# Shaping a nanobody interface against a DUF3052 protein

The target was a bacterial DUF3052 domain-containing protein, possibly a single domain of a longer chain. Its site combined aromatic and other nonpolar side chains on β-strands with a loop bearing acidic residues and isoleucines.

Target sequence: MIVLFVTERHGLQARLDEVRRGMAQDGGFWVAWPKRASKVPTDITDDVVREVALPSGLVDNKVCAIDEIWSGLRLVIRRENRRPAE

Starting nanobody (VHH, 122 residues): QVQLQESGGGLVQPGGSLRLSCAASGFTSDFFSESWVRQAPGEGREWVSRIWVGIGRTYYADSVKGRFTIARDNVKNTLYLLMDSLKSDDTAVYYCARSVFDFEKAKSETYWGQGTQVTVSS

A model of the two together, with the target as the first chain:
């Protein structure tokens, strides 16, 4: 299970592309970012993660609070971009 | 059976120091965070500090920055809170908490210790 903890939008797409290259077609991974209420500095929101993920062919299928500081979002390969299972 | 056990509380004069410990046992996850949370009589819980094991991030409430330090001994599976320059406002029961997130179920659980009393009084 891969989990990326992120606080900066800069460079995020390259990190997502790297994970995408190695992931199973029906697999997924998590991205975590600080909640607004946590006061941890960040330019990441759920919408930012979705926006950055789309060019990599990734969409979210779960969103949740991880704890009092971190929110999380699970990314999967978009259905139309998946290769058929053998 | 998971357990968290705090120790190190006591009575101290303003300006004094204490070190709290929290021994953890029975946990199997390598992905978790641990916190110190305090509660004064008649007040809500305040998240004092947190450490995310494995990613090296820490958090401190503004009320304790520069005075409190969170640290962890991973070999002993023990969390510490070093408290310096204690003030009467720091009087509270201090709880150790471990938060474990199950990424397969997308659910979190928080486990709490029984608490240790810290009293700062002249």

All structures were generated by a model, and all effects on binding were predicted rather than measured. Numbering runs sequentially along each chain and follows no antibody scheme.

The binder's three complementarity-determining regions (CDRs) initially divided the site between them. Phe31 of CDR1 lay against target Phe5. CDR2 reached Phe5, Asp67, Ile69 and Trp70, while CDR3 covered a patch around target Trp30, Cys64 and Ile66.

## The acidic loop and neighboring strands

The first candidate carried W52L, which the model suggested left affinity about where it was. In CDR2, Trp52 had hydrogen-bonded to target Asp67 and touched Ile69 and Trp70. Leucine kept only Trp70 but reached Phe5, while binder Glu104 gained a backbone hydrogen bond with target Lys62. Gains and losses may have balanced, and the starting design remained the current lead.

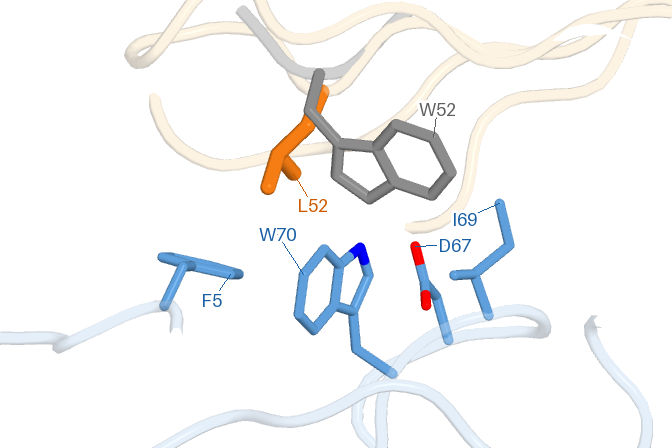
W52L is shown with the old side chain in gray, the new one in orange, and target Phe5, Asp67, Ile69 and Trp70 in blue. Dashes in these pictures mark polar contacts in a single prediction; the text goes by what most predictions agree on, which may be fewer bonds.

For F101M, in CDR3, the model expected binding to fall. Phe101 had rested against target Trp30, Cys64 and Ile66, and the methionine variant could not be placed reliably. A rigid ring probably suited this nonpolar patch better than a flexible chain.

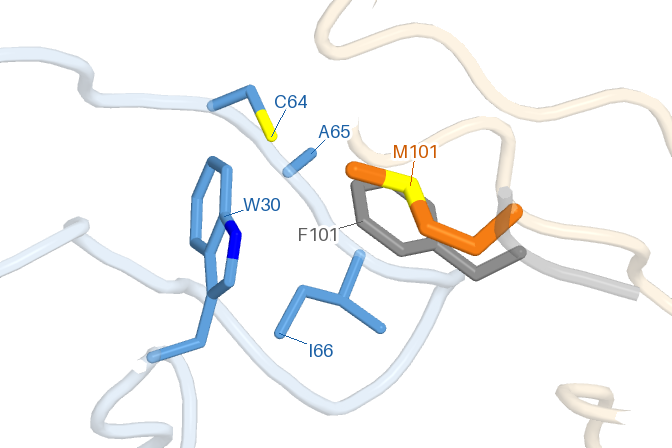
F101M is shown with target Trp30, Cys64, Ala65 and Ile66.

Introducing S33I into CDR1 decreased predicted affinity. Ser33 had only grazed target Asp67, and the variant had no dependable pose. A larger, branched, nonpolar residue may have fitted poorly beside the carboxylate.

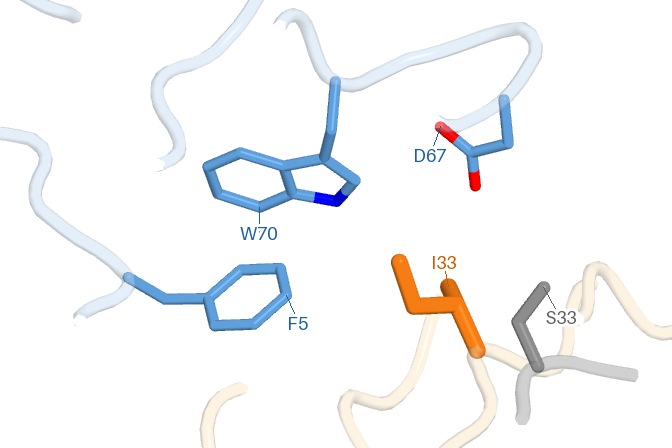
S33I is shown with target Phe5, Asp67 and Trp70.

The edit W52E weakened computed affinity. The model found no convincing arrangement to replace the contacts of Trp52. Glutamate plausibly sacrificed nonpolar packing while bringing a negative charge close to target Asp67.

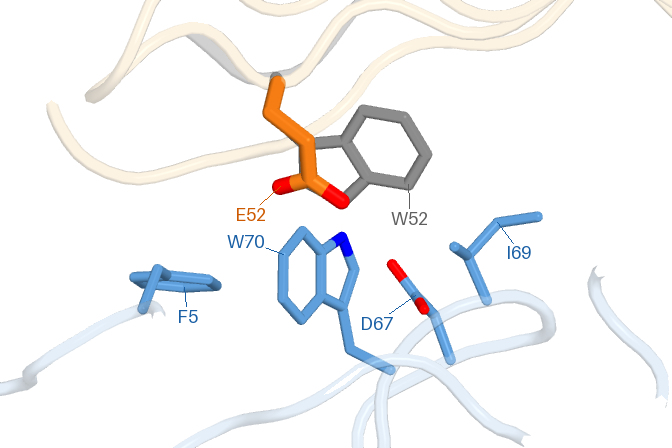
W52E is laid onto the earlier pose beside target Phe5, Asp67, Ile69 and Trp70.

The variant combining W52Y and R57L showed essentially unchanged binding in the model. Tyr52 preserved the hydrogen bond to target Asp67 and touched Phe5 and Trp70, and Leu57 leaned on Trp70 as arginine had. In CDR1, Phe32 gained target Ile66 while Phe31 lost Phe5. The pair was tolerated, but the starting design was kept.

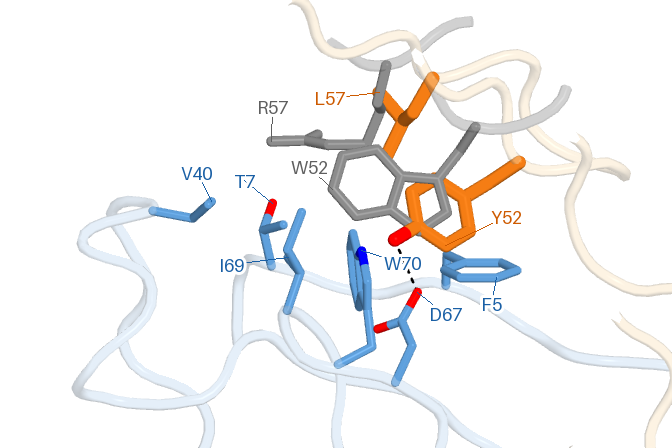
W52Y and R57L are shown with target Phe5, Val40, Asp67, Ile69 and Trp70.

The model suggested that F31Y left affinity far higher than before. Phe31 had touched only target Phe5, whereas tyrosine also met Asp67 and Trp70 and hydrogen-bonded to both. Its hydroxyl can both donate and accept a hydrogen bond, which likely suited this border between aromatic and acidic surfaces.

The pose also shifted. Binder Trp52 lost its bond to Asp67 and touched Glu68, and binder Arg57 gained a hydrogen bond to the backbone of target Ser38. This candidate became the current lead.

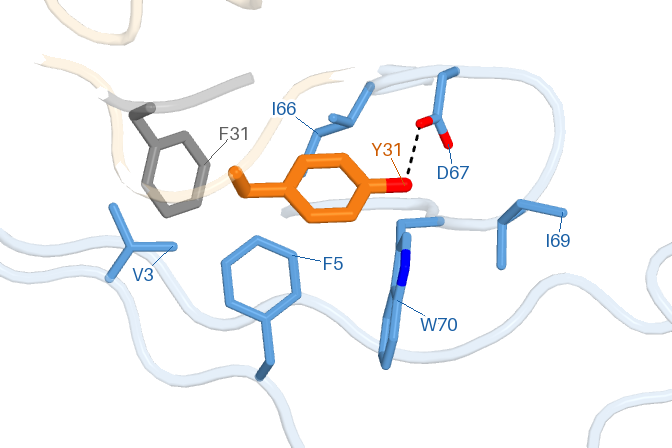
F31Y is shown with target Phe5, Ile66, Asp67 and Trp70.

## The nonpolar face around target Phe5 and Trp30

For F101L, the model expected binding to fall sharply. In the current lead, Phe101 sat against target Cys64 and Ile66, but the leucine variant gave no trustworthy pose. Together with the methionine result, this implied that hydrophobicity alone was insufficient and that the ring's size or flatness mattered.

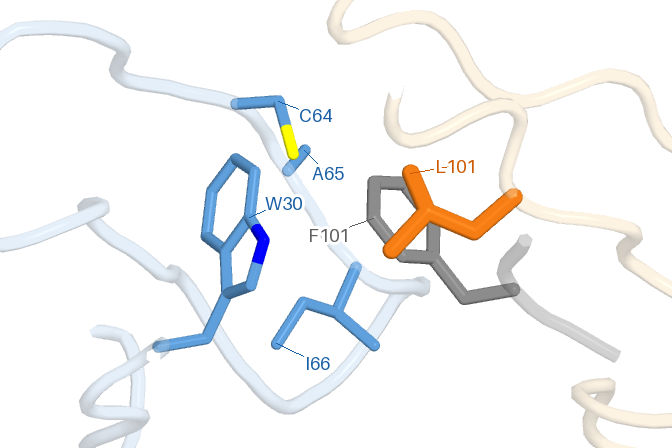
F101L is shown with target Trp30, Cys64, Ala65 and Ile66.

Introducing G54I into CDR2 increased predicted affinity. Glycine had made no lasting contact, while isoleucine reached target Phe5, presumably burying more of its ring. Binder Tyr31 also gained target Ile66, although binder Ala106 drew back from Trp30. The edit was carried forward alongside F31Y.

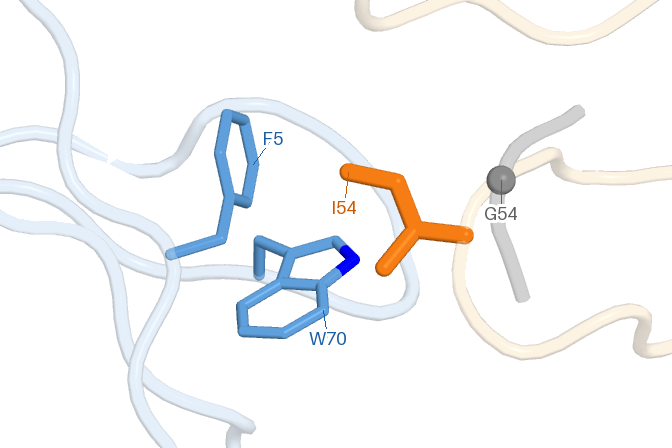
G54I is shown with target Phe5 and Trp70.

The paired CDR3 edits A106V and S108P improved computed affinity. Ala106 had only brushed target Trp30, whereas valine nestled against both Trp30 and Cys64. Ser108 had skimmed target Ile66, and proline made no consistent contact. Valine may have filled spare room and proline may have stiffened the loop, but neither was tested alone. Both entered the current lead.

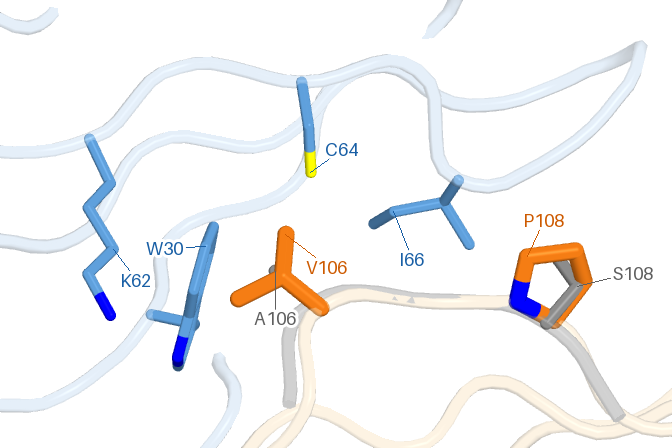
A106V and S108P are shown with target Trp30, Lys62, Cys64 and Ile66.

The F103L variant showed much poorer binding in the model. Phe103 of CDR3 had spanned target Val3, Trp30 and Ile66, and with leucine the binder's placement became uncertain. The smaller side chain probably could not bridge the same surface, and Phe103 was retained.

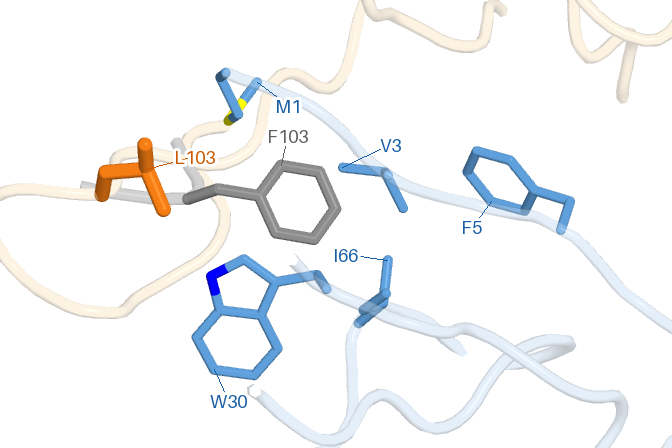
F103L is shown with target Met1, Val3, Phe5, Trp30 and Ile66.

## The edges near target Ser38 and Met1

The model suggested that R57N together with E104W left affinity far lower than before. Arg57 of CDR2 had bonded to the backbone of target Ser38 and lain along Ile69, while Glu104 of CDR3 scarcely reached Met1. No reliable pose emerged. Asparagine may have been too short or tryptophan too bulky, but their effects could not be separated.

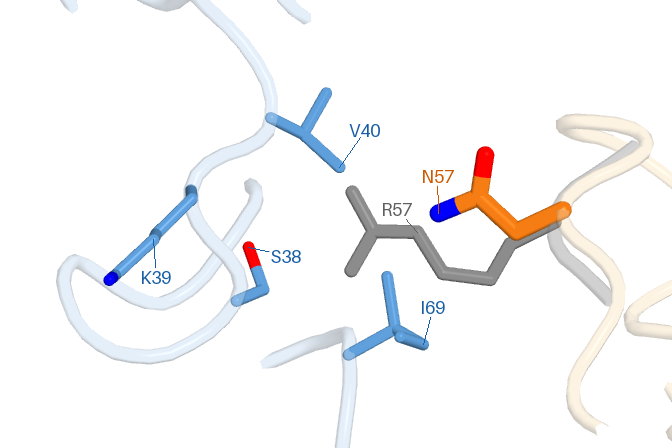
R57N is laid onto the earlier pose beside target Ser38, Lys39, Val40 and Ile69.

For E104F alone, the model expected binding to drop steeply. The variant could not be placed with confidence, and the glancing contact of Glu104 with target Met1 did not explain so large a loss. The position may have needed a charge or disfavored a large ring, so the preceding result could not be blamed on R57N. The current lead was unchanged.

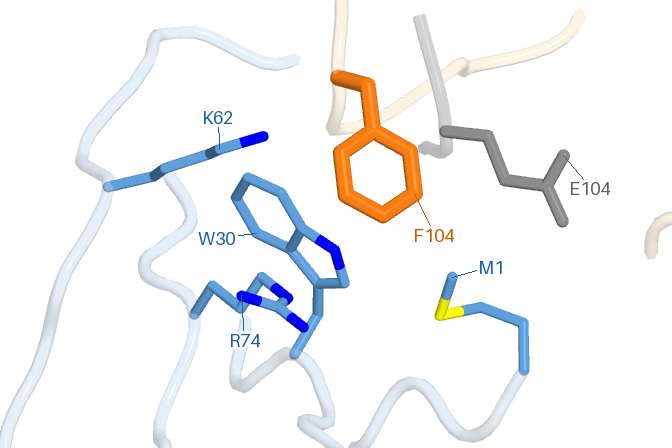
E104F is laid onto the earlier pose beside target Met1, Trp30, Lys62 and Arg74.

## The surroundings of target Asp67 and Trp70

Introducing Y31L decreased predicted affinity. Leucine still touched target Phe5, Ile66 and Trp70, but it lost Asp67 and could form neither of tyrosine's hydrogen bonds. Nonpolar packing apparently supplied only part of what Tyr31 contributed.

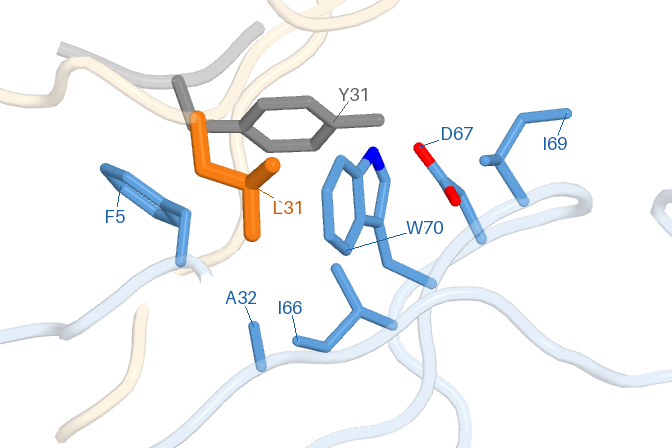
Y31L is shown with target Phe5, Ile66, Asp67 and Trp70.

The edits Y31V and R50H together weakened computed affinity. Val31 lost tyrosine's packing and hydrogen bonds. In CDR2, Arg50 had by now traded its original salt bridge with target Asp67 for one with Glu68, and histidine held no stable contact. Binder Phe32 picked up target Phe5, Ile66 and Trp70, perhaps cushioning a loss that could not be assigned to either edit alone.

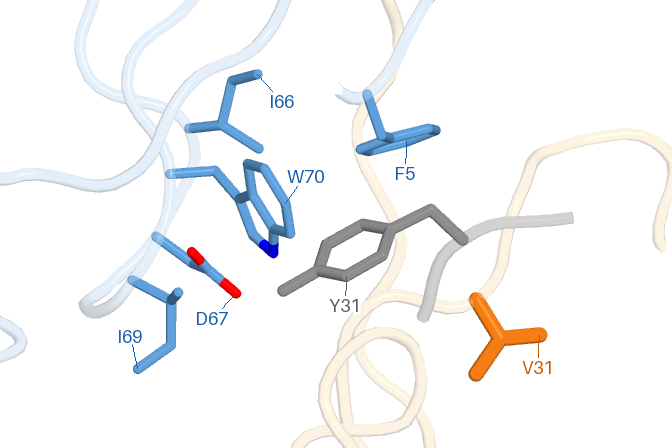
Y31V is shown with target Phe5, Ile66, Asp67, Ile69 and Trp70.

The Y31F variant showed far poorer binding in the model. Removing just the hydroxyl preserved packing against target Phe5, Ile66 and Trp70 but eliminated the hydrogen bonds, pointing to them as tyrosine's main advantage. Binder Trp52 regained its bond to Asp67 and binder Ile54 reached Trp70, without making up the difference. The contacts did not explain why phenylalanine cost more than leucine.

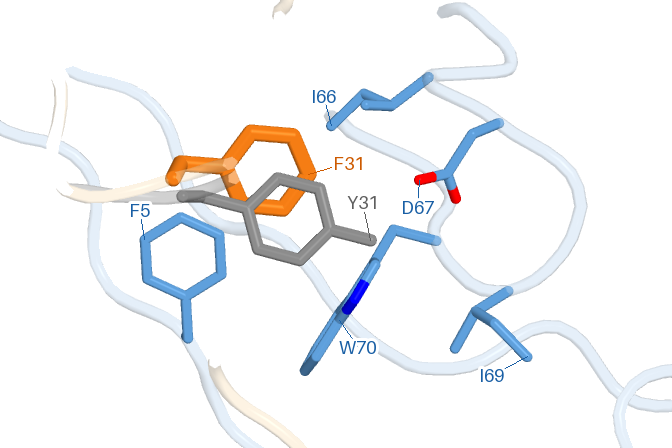
Y31F is shown with target Phe5, Ile66, Asp67, Ile69 and Trp70.

The model suggested that W52L, now made in the current lead, left affinity far lower than before. Leucine touched target Ile69 just as tryptophan had, but binder Tyr31 lost its hydrogen bond to Trp70. The large indole may have helped hold Tyr31 in position. That would explain why the same edit was neutral in the starting design, whose Phe31 had no such bond to lose.

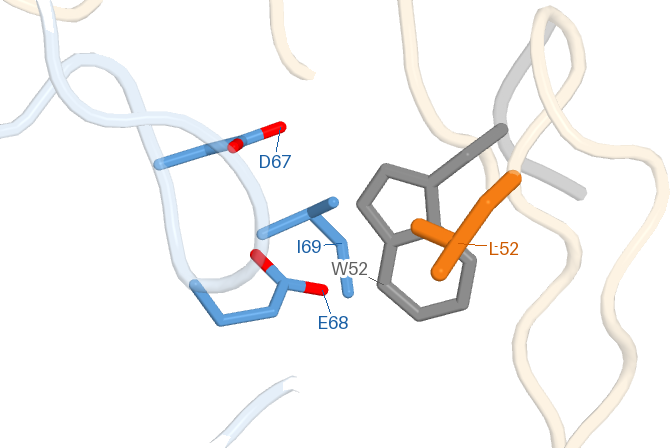
W52L is shown with target Asp67, Glu68 and Ile69.

## The interface as a whole

The best design carried F31Y, G54I, A106V and S108P. Its interface was modeled with confidence, and its predicted binding was far better than that of the start.

Final sequence: QVQLQESGGGLVQPGGSLRLSCAASGFTSDYFSESWVRQAPGEGREWVSRIWVIIGRTYYADSVKGRFTIARDNVKNTLYLLMDSLKSDDTAVYYCARSVFDFEKVKPETYWGQGTQVTVSS

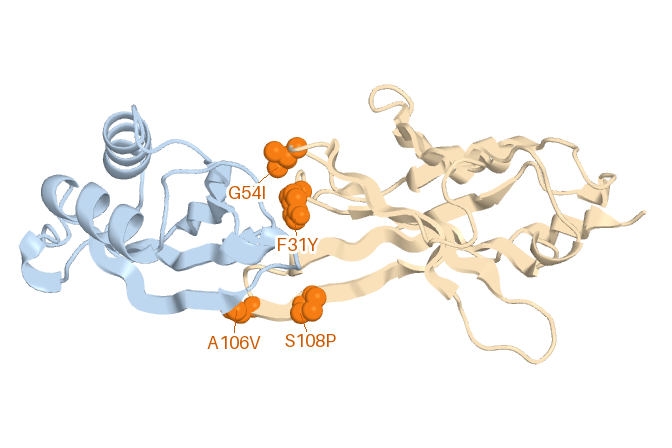
The final complex is shown with the target in pale blue, the binder in pale orange, and side chains that differ from the start as orange spheres.

Against this target, the predictions favored tyrosine at binder position 31, with its ring on Phe5 and Ile66 and its hydroxyl bonded to Asp67 and Trp70. Alongside it they favored tryptophan at 52, apparently as a support. Phenylalanines at 101 and 103 suited the nonpolar patch formed by target Val3, Trp30, Cys64 and Ile66.

Branched nonpolar residues extended this core: binder Ile54 on Phe5, Ile55 on Val40, Ile69 and Trp70, and Val106, introduced with Pro108, on Trp30 and Cys64. Binder Arg50 and Arg57 supplied polar links to target Glu68 and Ser38, although neither was varied alone.

The predictions disfavored removing the hydroxyl at 31, replacing the rings at 101 or 103 with nonaromatic chains, and placing isoleucine at 33 or a large aromatic residue at 104. At 52, they disfavored glutamate and, once Tyr31 was present, leucine.